The target was a DUF1491 domain-containing protein from Rhodospirillales.

Target sequence: MKTIRIKTEIWIKAHLRVCDRNLLPAVIRRRGDPDAGSILIKLDRLDGTCVILTRCQTVDGEQAWVKAFGELTSLDIDGEAYIAKQIALDPDIWLLEIEDPNAKYEIDGVLI

Starting minibinder sequence: QRLTEAQVREAYREFLRQYREFAEDAREAYRERLEDTDDEEKAAMFRSQIAYYEQGLAGGGRNLPAREKRRFAVPLEEVAERLRAQ

The predicted pose of the binder on its target:
């Protein structure tokens, strides 16, 4: 049986409902390709810092999430510069922004 | 190269266009979720988000928090600083 791929727009809409259940305000800042667009997630700490999550594949070909700045939070200005560069490189990418001042957000899936 | 005064004005108009489109979409998305829930905690958050974007739209994008200005690819604050510096 073939693996059924979830369209990116469907994943985004479902994830917004997860954020709603956890009472985390979340918005789509930028729409990408609804079928197969990549996803950037910005977790805004509301204190001038943020965390940026991006998707990657493991060596086994599985989908995972990675923090673009490693173990550290980034300054908001540096996070925005990274986002702008990623959008310039991949115009099909989605940008989701979540207010997470208390660092309670947990990504759905493997976090490397 | 630094932007001219005309380029700064055009960047501001582009910010207003992008903000309005974004804010209208965000407001509508939360209105739809508000209609679909009977959970009062979620509804209160949805109403708060709707009110936030309604206030921004009613002001025509003026006096928005710096956070909203950073959300768009129009570097209005950086451009203004560069013009004043030289």
């Amino acid at each position: 049986m073939k693996t059924i791929r979830i369209k990116t727009e469907i994943w985004i809409k479902a994830h917004l409902r997860v954020c709603d259940r956890n009472l985390l305000p979340a918005v789509i800042r930028r729409r990408g390709d609804p079928d197969a667009g990549s996803i950037l997630i910005k977790l805004d700490r509301l204190d001038g810092t943020c965390v940026i999550l991006t998707r990657c594949q493991t060596v086994d070909g599985e989908q995972a999430w990675v923090k673009a700045f490693g173990e550290l939070t980034s300054l908001d200005i540096d996070g925005e510069a990274y986002i702008a560069k990623q959008i310039a490189l991949d115009p099909d990418i989605w940008l989701l922004e979540i207010e997470d001042p208390n660092a309670k957000y947990e990504i759905d899936g493997v976090l490397i | 190269q630094r932007l001219t005064e005309a380029q700064v004005r055009e960047a501001y108009r582009e910010f207003l266009r992008q903000y309005r489109e974004f804010a209208e979409d965000a407001r509508e998305a939360y209105r739809e979720r508000l209609e679909d829930t009977d959970d009062e905690e979620k509804a209160a958050m949805f109403r708060s988000q709707i009110a936030y974007y309604e206030q921004g739209l009613a002001g025509g994008g003026r006096n928005l928090p710096a956070r909203e200005k950073r959300r768009f690819a129009v570097p209005l604050e950086e451009v203004a600083e560069r013009l004043r510096a030289q």

Every structure and every change in binding described here was predicted by computation, and none was measured.

The first trial made K42M+M45F+N63K in the starting design, which served as the baseline. On the binder's second helix, K42 had rested against target D20 and M45 against target L23, L24 and P25, while N63, in a binder loop, had no lasting contact. The edits were predicted to impair binding severely. The variant found no reliable placement on the target, so its contacts could not be read. Removing a positive charge near an aspartate may have hurt, or the rigid phenylalanine may have fitted poorly among its neighbours.

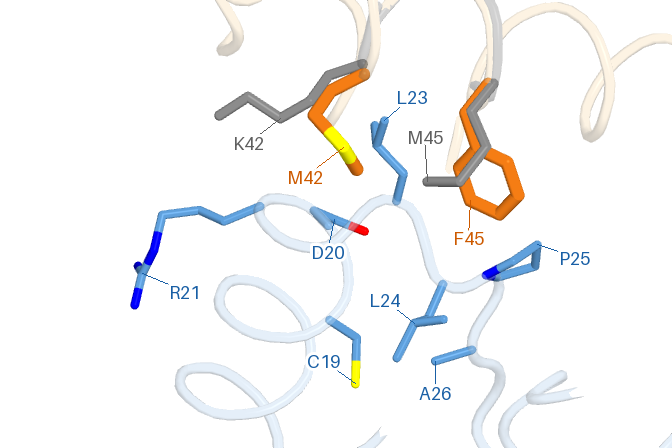
M45F and K42M laid onto the baseline pose near target D20, L23, L24 and P25, with old side chains gray, new ones orange and target residues blue. Dashes in these pictures mark polar contacts in a single prediction; the discussion ignores those that don't recur across predictions.

Next came Q7E+R67Q. Binder Q7 had no steady partner, but R67, on the third helix, had formed salt bridges with target D44, E97 and E99 and touched target L46. Predicted binding fell sharply. Q67 only grazed target L46 and E99, the binder shifted, and K42 and M45 lost contact with target D20 and L24, respectively. A neutral glutamine cannot form salt bridges, so this baseline probably relied on the arginine to hold its position.

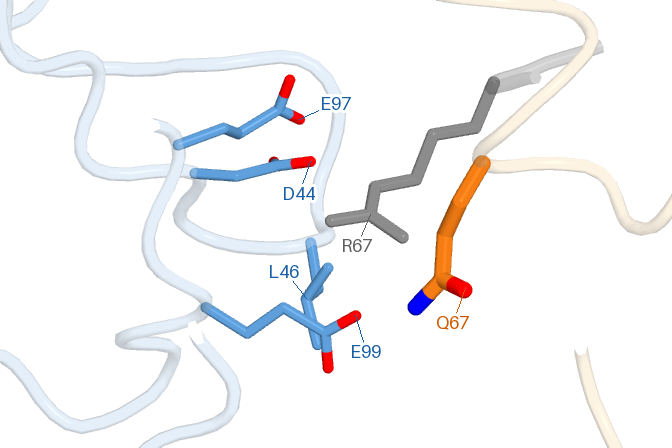
R67Q beside target D44, L46, E97 and E99.

Y30L+R33H+Y53M changed both of the first two helices. Binder Y30 had hydrogen-bonded to the backbone of target A26, R33 had paired with target D20, and Y53 had lain against target V27. A large loss of binding was predicted, and the model could not settle on a complex. Histidine is shorter than arginine and mostly uncharged, so it likely could not replace the salt bridge, though losing the aromatic rings could also have mattered.

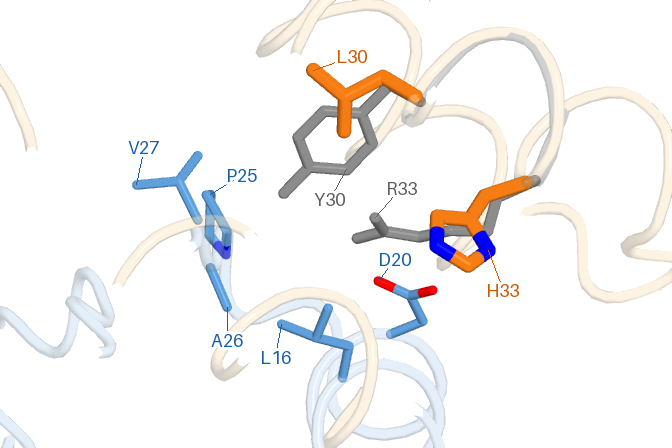
R33H and Y30L laid onto the baseline pose near target D20, A26 and V27.

The fourth trial, K42V+M45F, altered the binder residues that met target D20 and the L23 to P25 loop. It too was predicted to impair binding greatly, with no dependable pose. Since N63 was untouched, changes at 42 and 45 were enough to upset this baseline, though their separate effects were unknown.

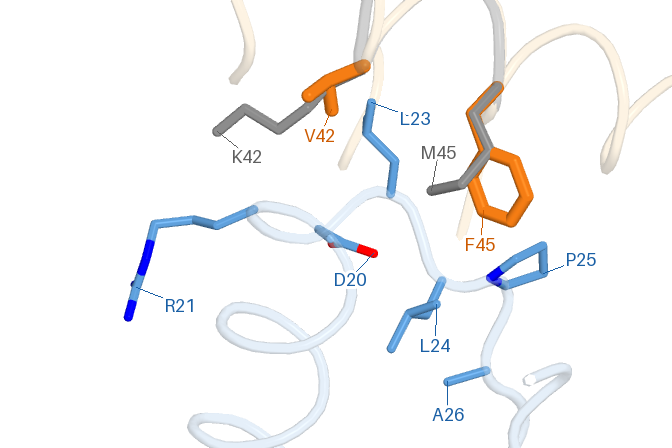
M45F and K42V laid onto the baseline pose near target D20, L23, L24 and P25.

In R33E+Q49N, the outgoing arginine had formed the salt bridge with target D20, and the glutamine had leaned on target P25. The prediction was for much weaker binding, and the binder's position became uncertain. Glutamate put a negative charge opposite an aspartate, making repulsion a likely cause. The shorter asparagine may also have fallen short of the proline.

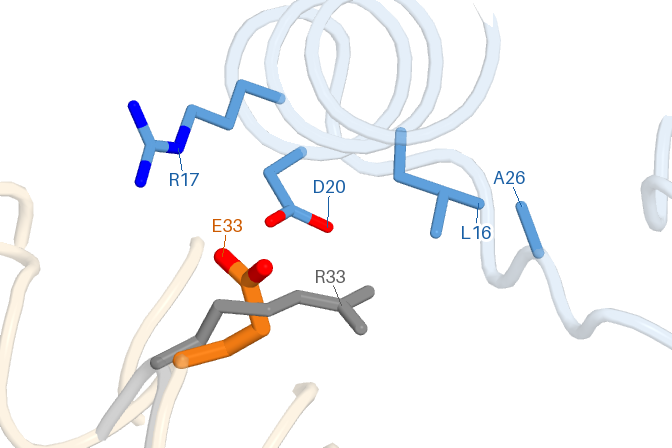
R33E laid onto the baseline pose near target L16, R17, D20 and A26.

Y30F+E78Q removed the hydroxyl that had bonded to the backbone of target A26 and neutralized a third-helix glutamate with no regular partner. This pair was predicted to improve binding, and it became the baseline. F30 now lay against target V27, while Q78 still made no steady contact. A nonpolar ring against valine plausibly served better than a hydrogen bond that had to compete with water, although E78Q could have helped through overall charge.

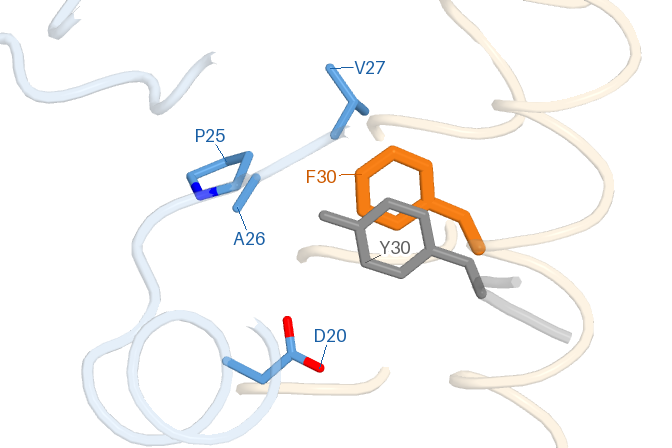
Y30F beside target D20, P25, A26 and V27.

The seventh trial combined M45F+Q49K+R67Q. In the new baseline, binder M45 touched target L23 and P25, Q49 touched P25, and R67 paired with target D44, E97 and E99. The combination was predicted to impair binding heavily. F45 added contact with target L24, and K49 kept P25 while gaining a salt bridge to target E99. However, Q67 offered only hydrogen bonds to E97 and E99, and binder K42 left target D20. The gains apparently did not make up for the arginine's lost charge pairing.

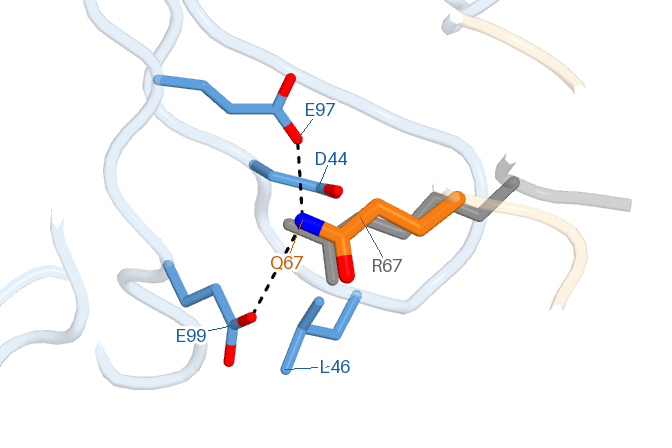
R67Q with target D44, L46, E97 and E99.

K42V+M45F+Q49K was confined to the second helix, where the original residues had contacted target D20, L23 and P25. Binding was predicted to suffer badly, and no trustworthy complex emerged. R67 was intact this time, which suggested that this face of the helix was sensitive in its own right. Every variant so far with F45 had also kept the bulky F46 next door, so crowding was one possibility.

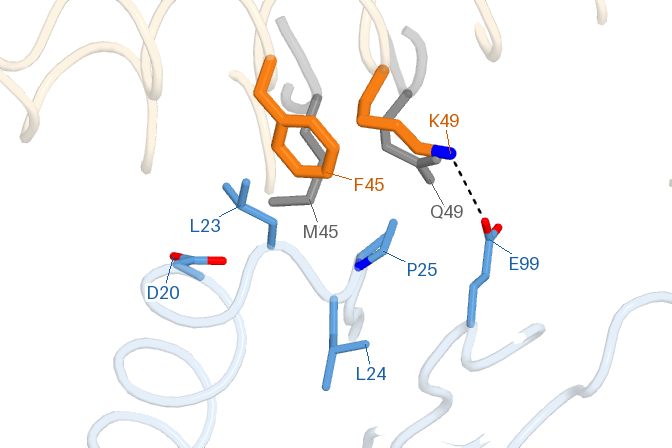
M45F and Q49K near target D20, L23, L24, P25 and E99.

The ninth trial was F22Y+F46V. Binder F22, on the first helix, had sat against target V27 and R29, and F46 against target D20. A steep drop in binding was predicted, without a well-defined pose. The added hydroxyl may have lacked room or a partner beside the target strand. Valine, being small and branched close to the backbone, may also have left a gap or weakened the helix.

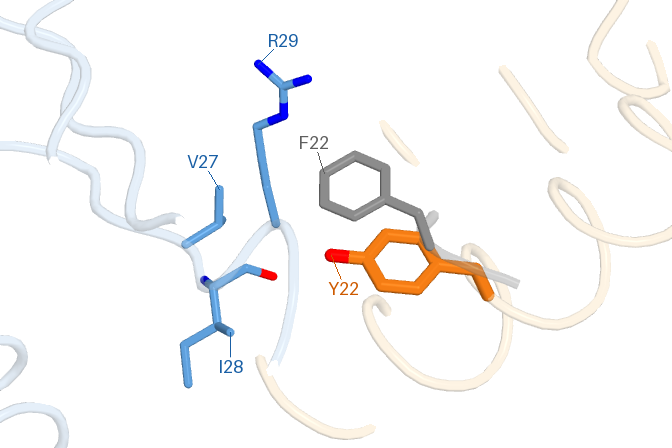
F22Y laid onto the baseline pose near target V27, I28 and R29.

R67N+R70Y replaced third-helix arginines, the first paired with target D44, E97 and E99 and the second with target D76. Together the edits were predicted to impair binding substantially. The binder could not be placed with any certainty, probably because neither asparagine nor tyrosine supplied the positive charge that had complemented this acidic surface.

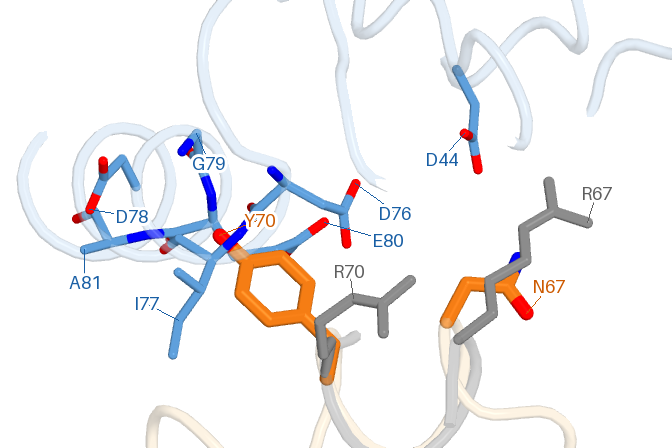
R67N and R70Y laid onto the baseline pose near target D44, D76, D78 and E80.

With F30W+R67Y, large aromatic residues replaced the phenylalanine on target V27 and the arginine among target D44, E97 and E99. Predicted binding was again far poorer, and no convincing arrangement was found. Tyrosine could not restore the salt bridges on which this baseline seemed to depend, and tryptophan may have been too wide for the space beside the valine.

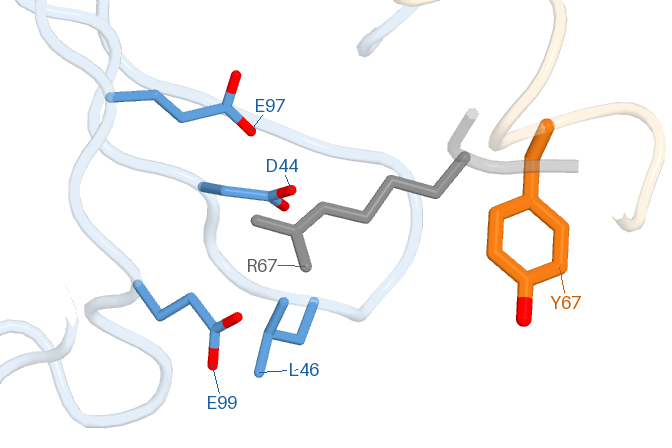
R67Y laid onto the baseline pose near target D44, L46, E97 and E99.

The twelfth trial introduced A29N+M45F+F46L. Binder A29, on the first helix, had made no consistent contact, M45 had touched target L23 and P25, and F46 had touched target D20. The set was predicted to improve binding and was carried forward as the baseline. F45 spread across target D20, L23, L24 and P25, binder L46 kept the D20 contact, and N29 brushed target L16, I28 and R31.

The first helix also engaged more fully. Binder D25 and D36 gained salt bridges to target R31 and R17, respectively, and R33 came against target L16. On the third helix, R67 gave up its bridges to target D44 and E97, and R70 fitted less closely against target D76. Shrinking residue 46 may have made room for the ring at 45, which would explain why M45F had fared differently before, but no variant separated these edits.

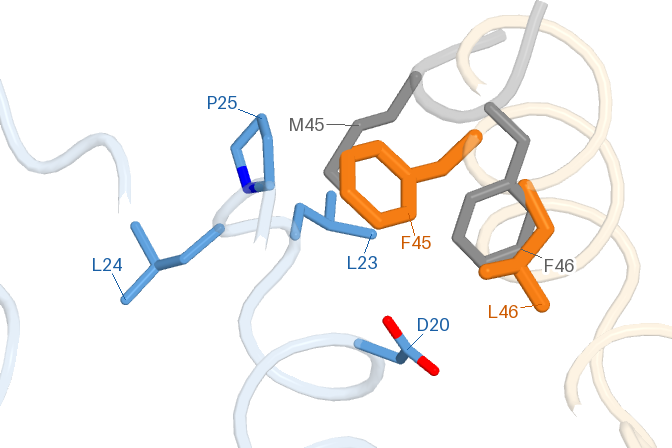
M45F and F46L beside target D20, L23, L24 and P25.

F22L+D25L+N29R then reworked the first helix. Binder F22 had covered target V27 and R29, D25 had paired with target R31, and N29 had lightly touched target L16, I28 and R31. The edits were predicted to impair binding markedly, leaving the pose unresolved. Removing an acid and adding an arginine near target R31 probably turned attraction into repulsion, and leucine offered less surface than the ring at 22.

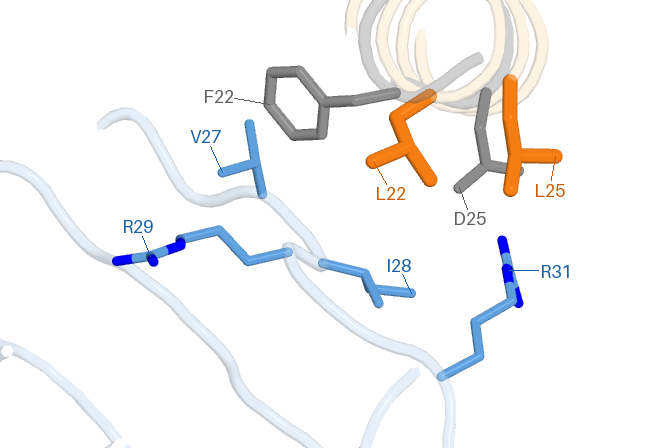
F22L and D25L laid onto the baseline pose near target V27, R29 and R31.

In Q7E+K42V+Q49K, binder Q7 had been away from the interface, K42 against target D20 and Q49 against target P25. Predicted binding was essentially unchanged, so the baseline stayed. V42 and K49 kept those partners, although F45 lost target D20 and binder R71 lost its backbone hydrogen bond with target R29. In this setting, position 42 apparently did not need a positive charge.

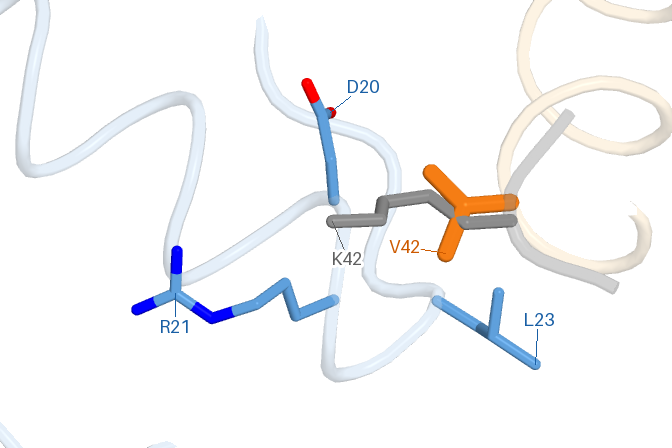
K42V beside target D20, R21 and L23.

R33K+F45Y made chemically conservative swaps. Binder R33 had touched target L16 and R17, paired with D20 and hydrogen-bonded to the backbone of A26, while F45 had covered target D20 and the L23 to P25 loop. A major loss of binding was predicted, with no credible pose. Lysine keeps the charge but lacks arginine's broad, flat hydrogen-bonding group, and the tyrosine hydroxyl may have been poorly suited to the largely nonpolar loop.

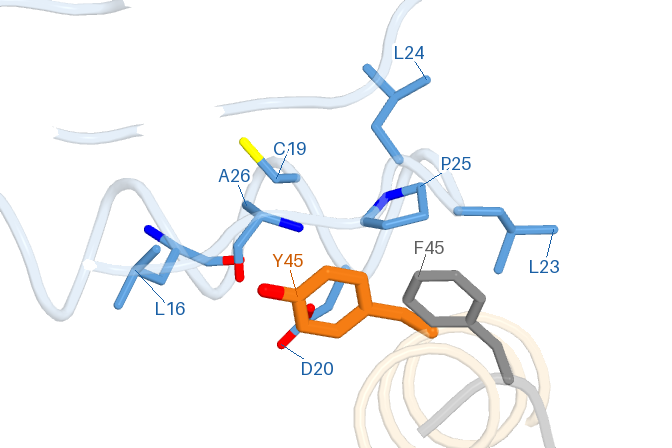
F45Y laid onto the baseline pose near target D20, L23, L24 and P25.

The sixteenth trial applied Q49K+R67Q. Binder Q49 had rested on target P25, and R67 by now bridged only to target E99. Little change in binding was predicted, and the edits were not kept. Q67 hydrogen-bonded to E99, K49 formed a salt bridge with it while staying on P25, and F45 lost target D20. These same edits had been part of the costly seventh trial, when R67 was more deeply engaged. With the first helix better anchored, the arginine had probably become easier to replace, perhaps with help from K49.

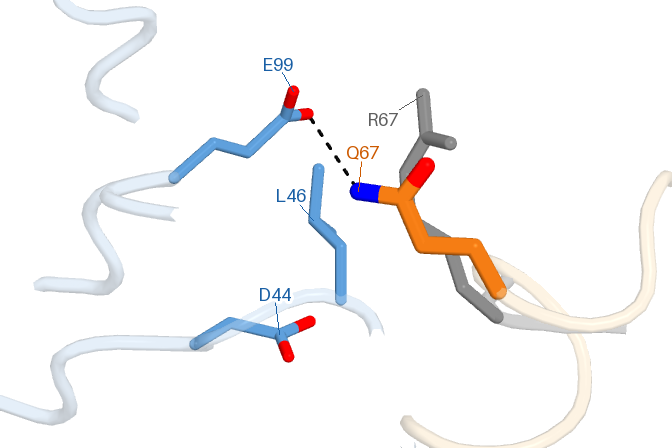
R67Q near target D44, L46 and E99.

K42V+Q49K+K69R revisited the binder's contacts with target D20 and P25 and changed a third-helix lysine that had no stable partner. It was predicted neither to improve nor to impair binding appreciably, and the baseline stood. V42 stayed on D20, K49 only skimmed P25, R69 found no steady partner, and F45 again lost D20. These positions seemed to tolerate the substitutions without benefiting from them.

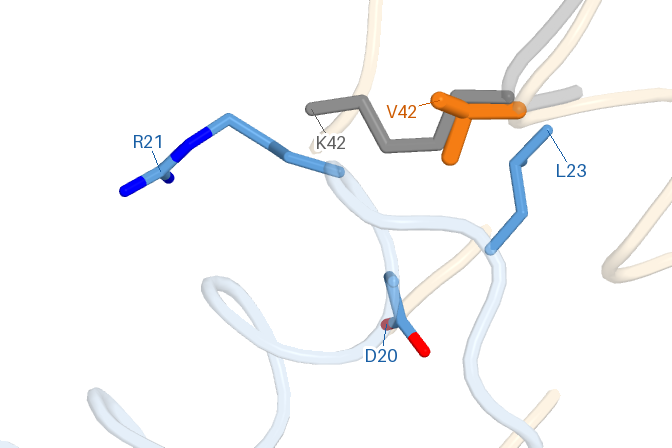
K42V with target D20, R21 and L23.

F30Y+R33K restored the original tyrosine where F30 had lain on target V27, and replaced the arginine that reached target L16, R17, D20 and A26. The pair was predicted to impair binding strongly. Y30 returned to the A26 backbone in place of V27. K33 kept the D20 salt bridge and touched R17 but lost L16 and A26, while binder K42 and L46 both came away from D20. Charge alone therefore seemed insufficient at 33, though the tyrosine may have shared the blame.

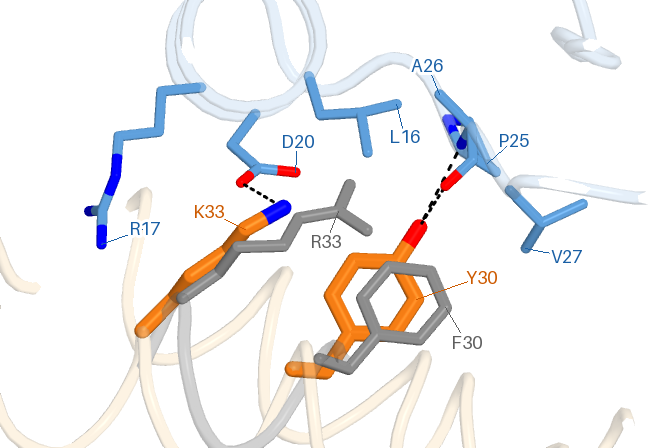
R33K and F30Y beside target L16, R17, D20, A26 and V27.

The best design overall came from the twelfth trial and carried A29N+Y30F+M45F+F46L+E78Q. It was predicted to bind far better than the starting design, with a confidently modelled interface.

Final sequence: QRLTEAQVREAYREFLRQYREFAEDARENFRERLEDTDDEEKAAFLRSQIAYYEQGLAGGGRNLPAREKRRFAVPLEQVAERLRAQ

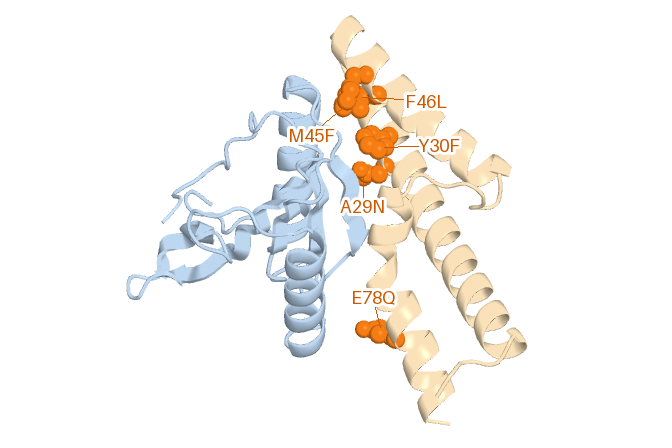
The final complex, with the target pale blue, the binder pale orange and side chains that differ from the start shown as orange spheres.

The predictions favored a nonpolar centre surrounded by matched charges. Binder F22, F30 and Y53 covered target V27, and F45 covered the target's L23 to P25 loop, with leucine as its neighbour at 46. Arginine was preferred at binder 33, where it paired with target D20 and reached the A26 backbone. Acids at binder 25 and 36 met target R31 and R17, while binder R67, R70 and R71 met target E99, D76 and E97. Binder positions 42, 49 and 67 accepted some substitutions in the final setting, without predicted gain.

The changes to avoid, each seen only alongside other edits, were replacing R33 even with lysine, adding hydroxyls to the rings at 22, 30 or 45, placing F45 beside F46, and making the first helix more positive near target R31. Removing the charge at 67 was also disfavored while that residue still held the target's acidic cluster.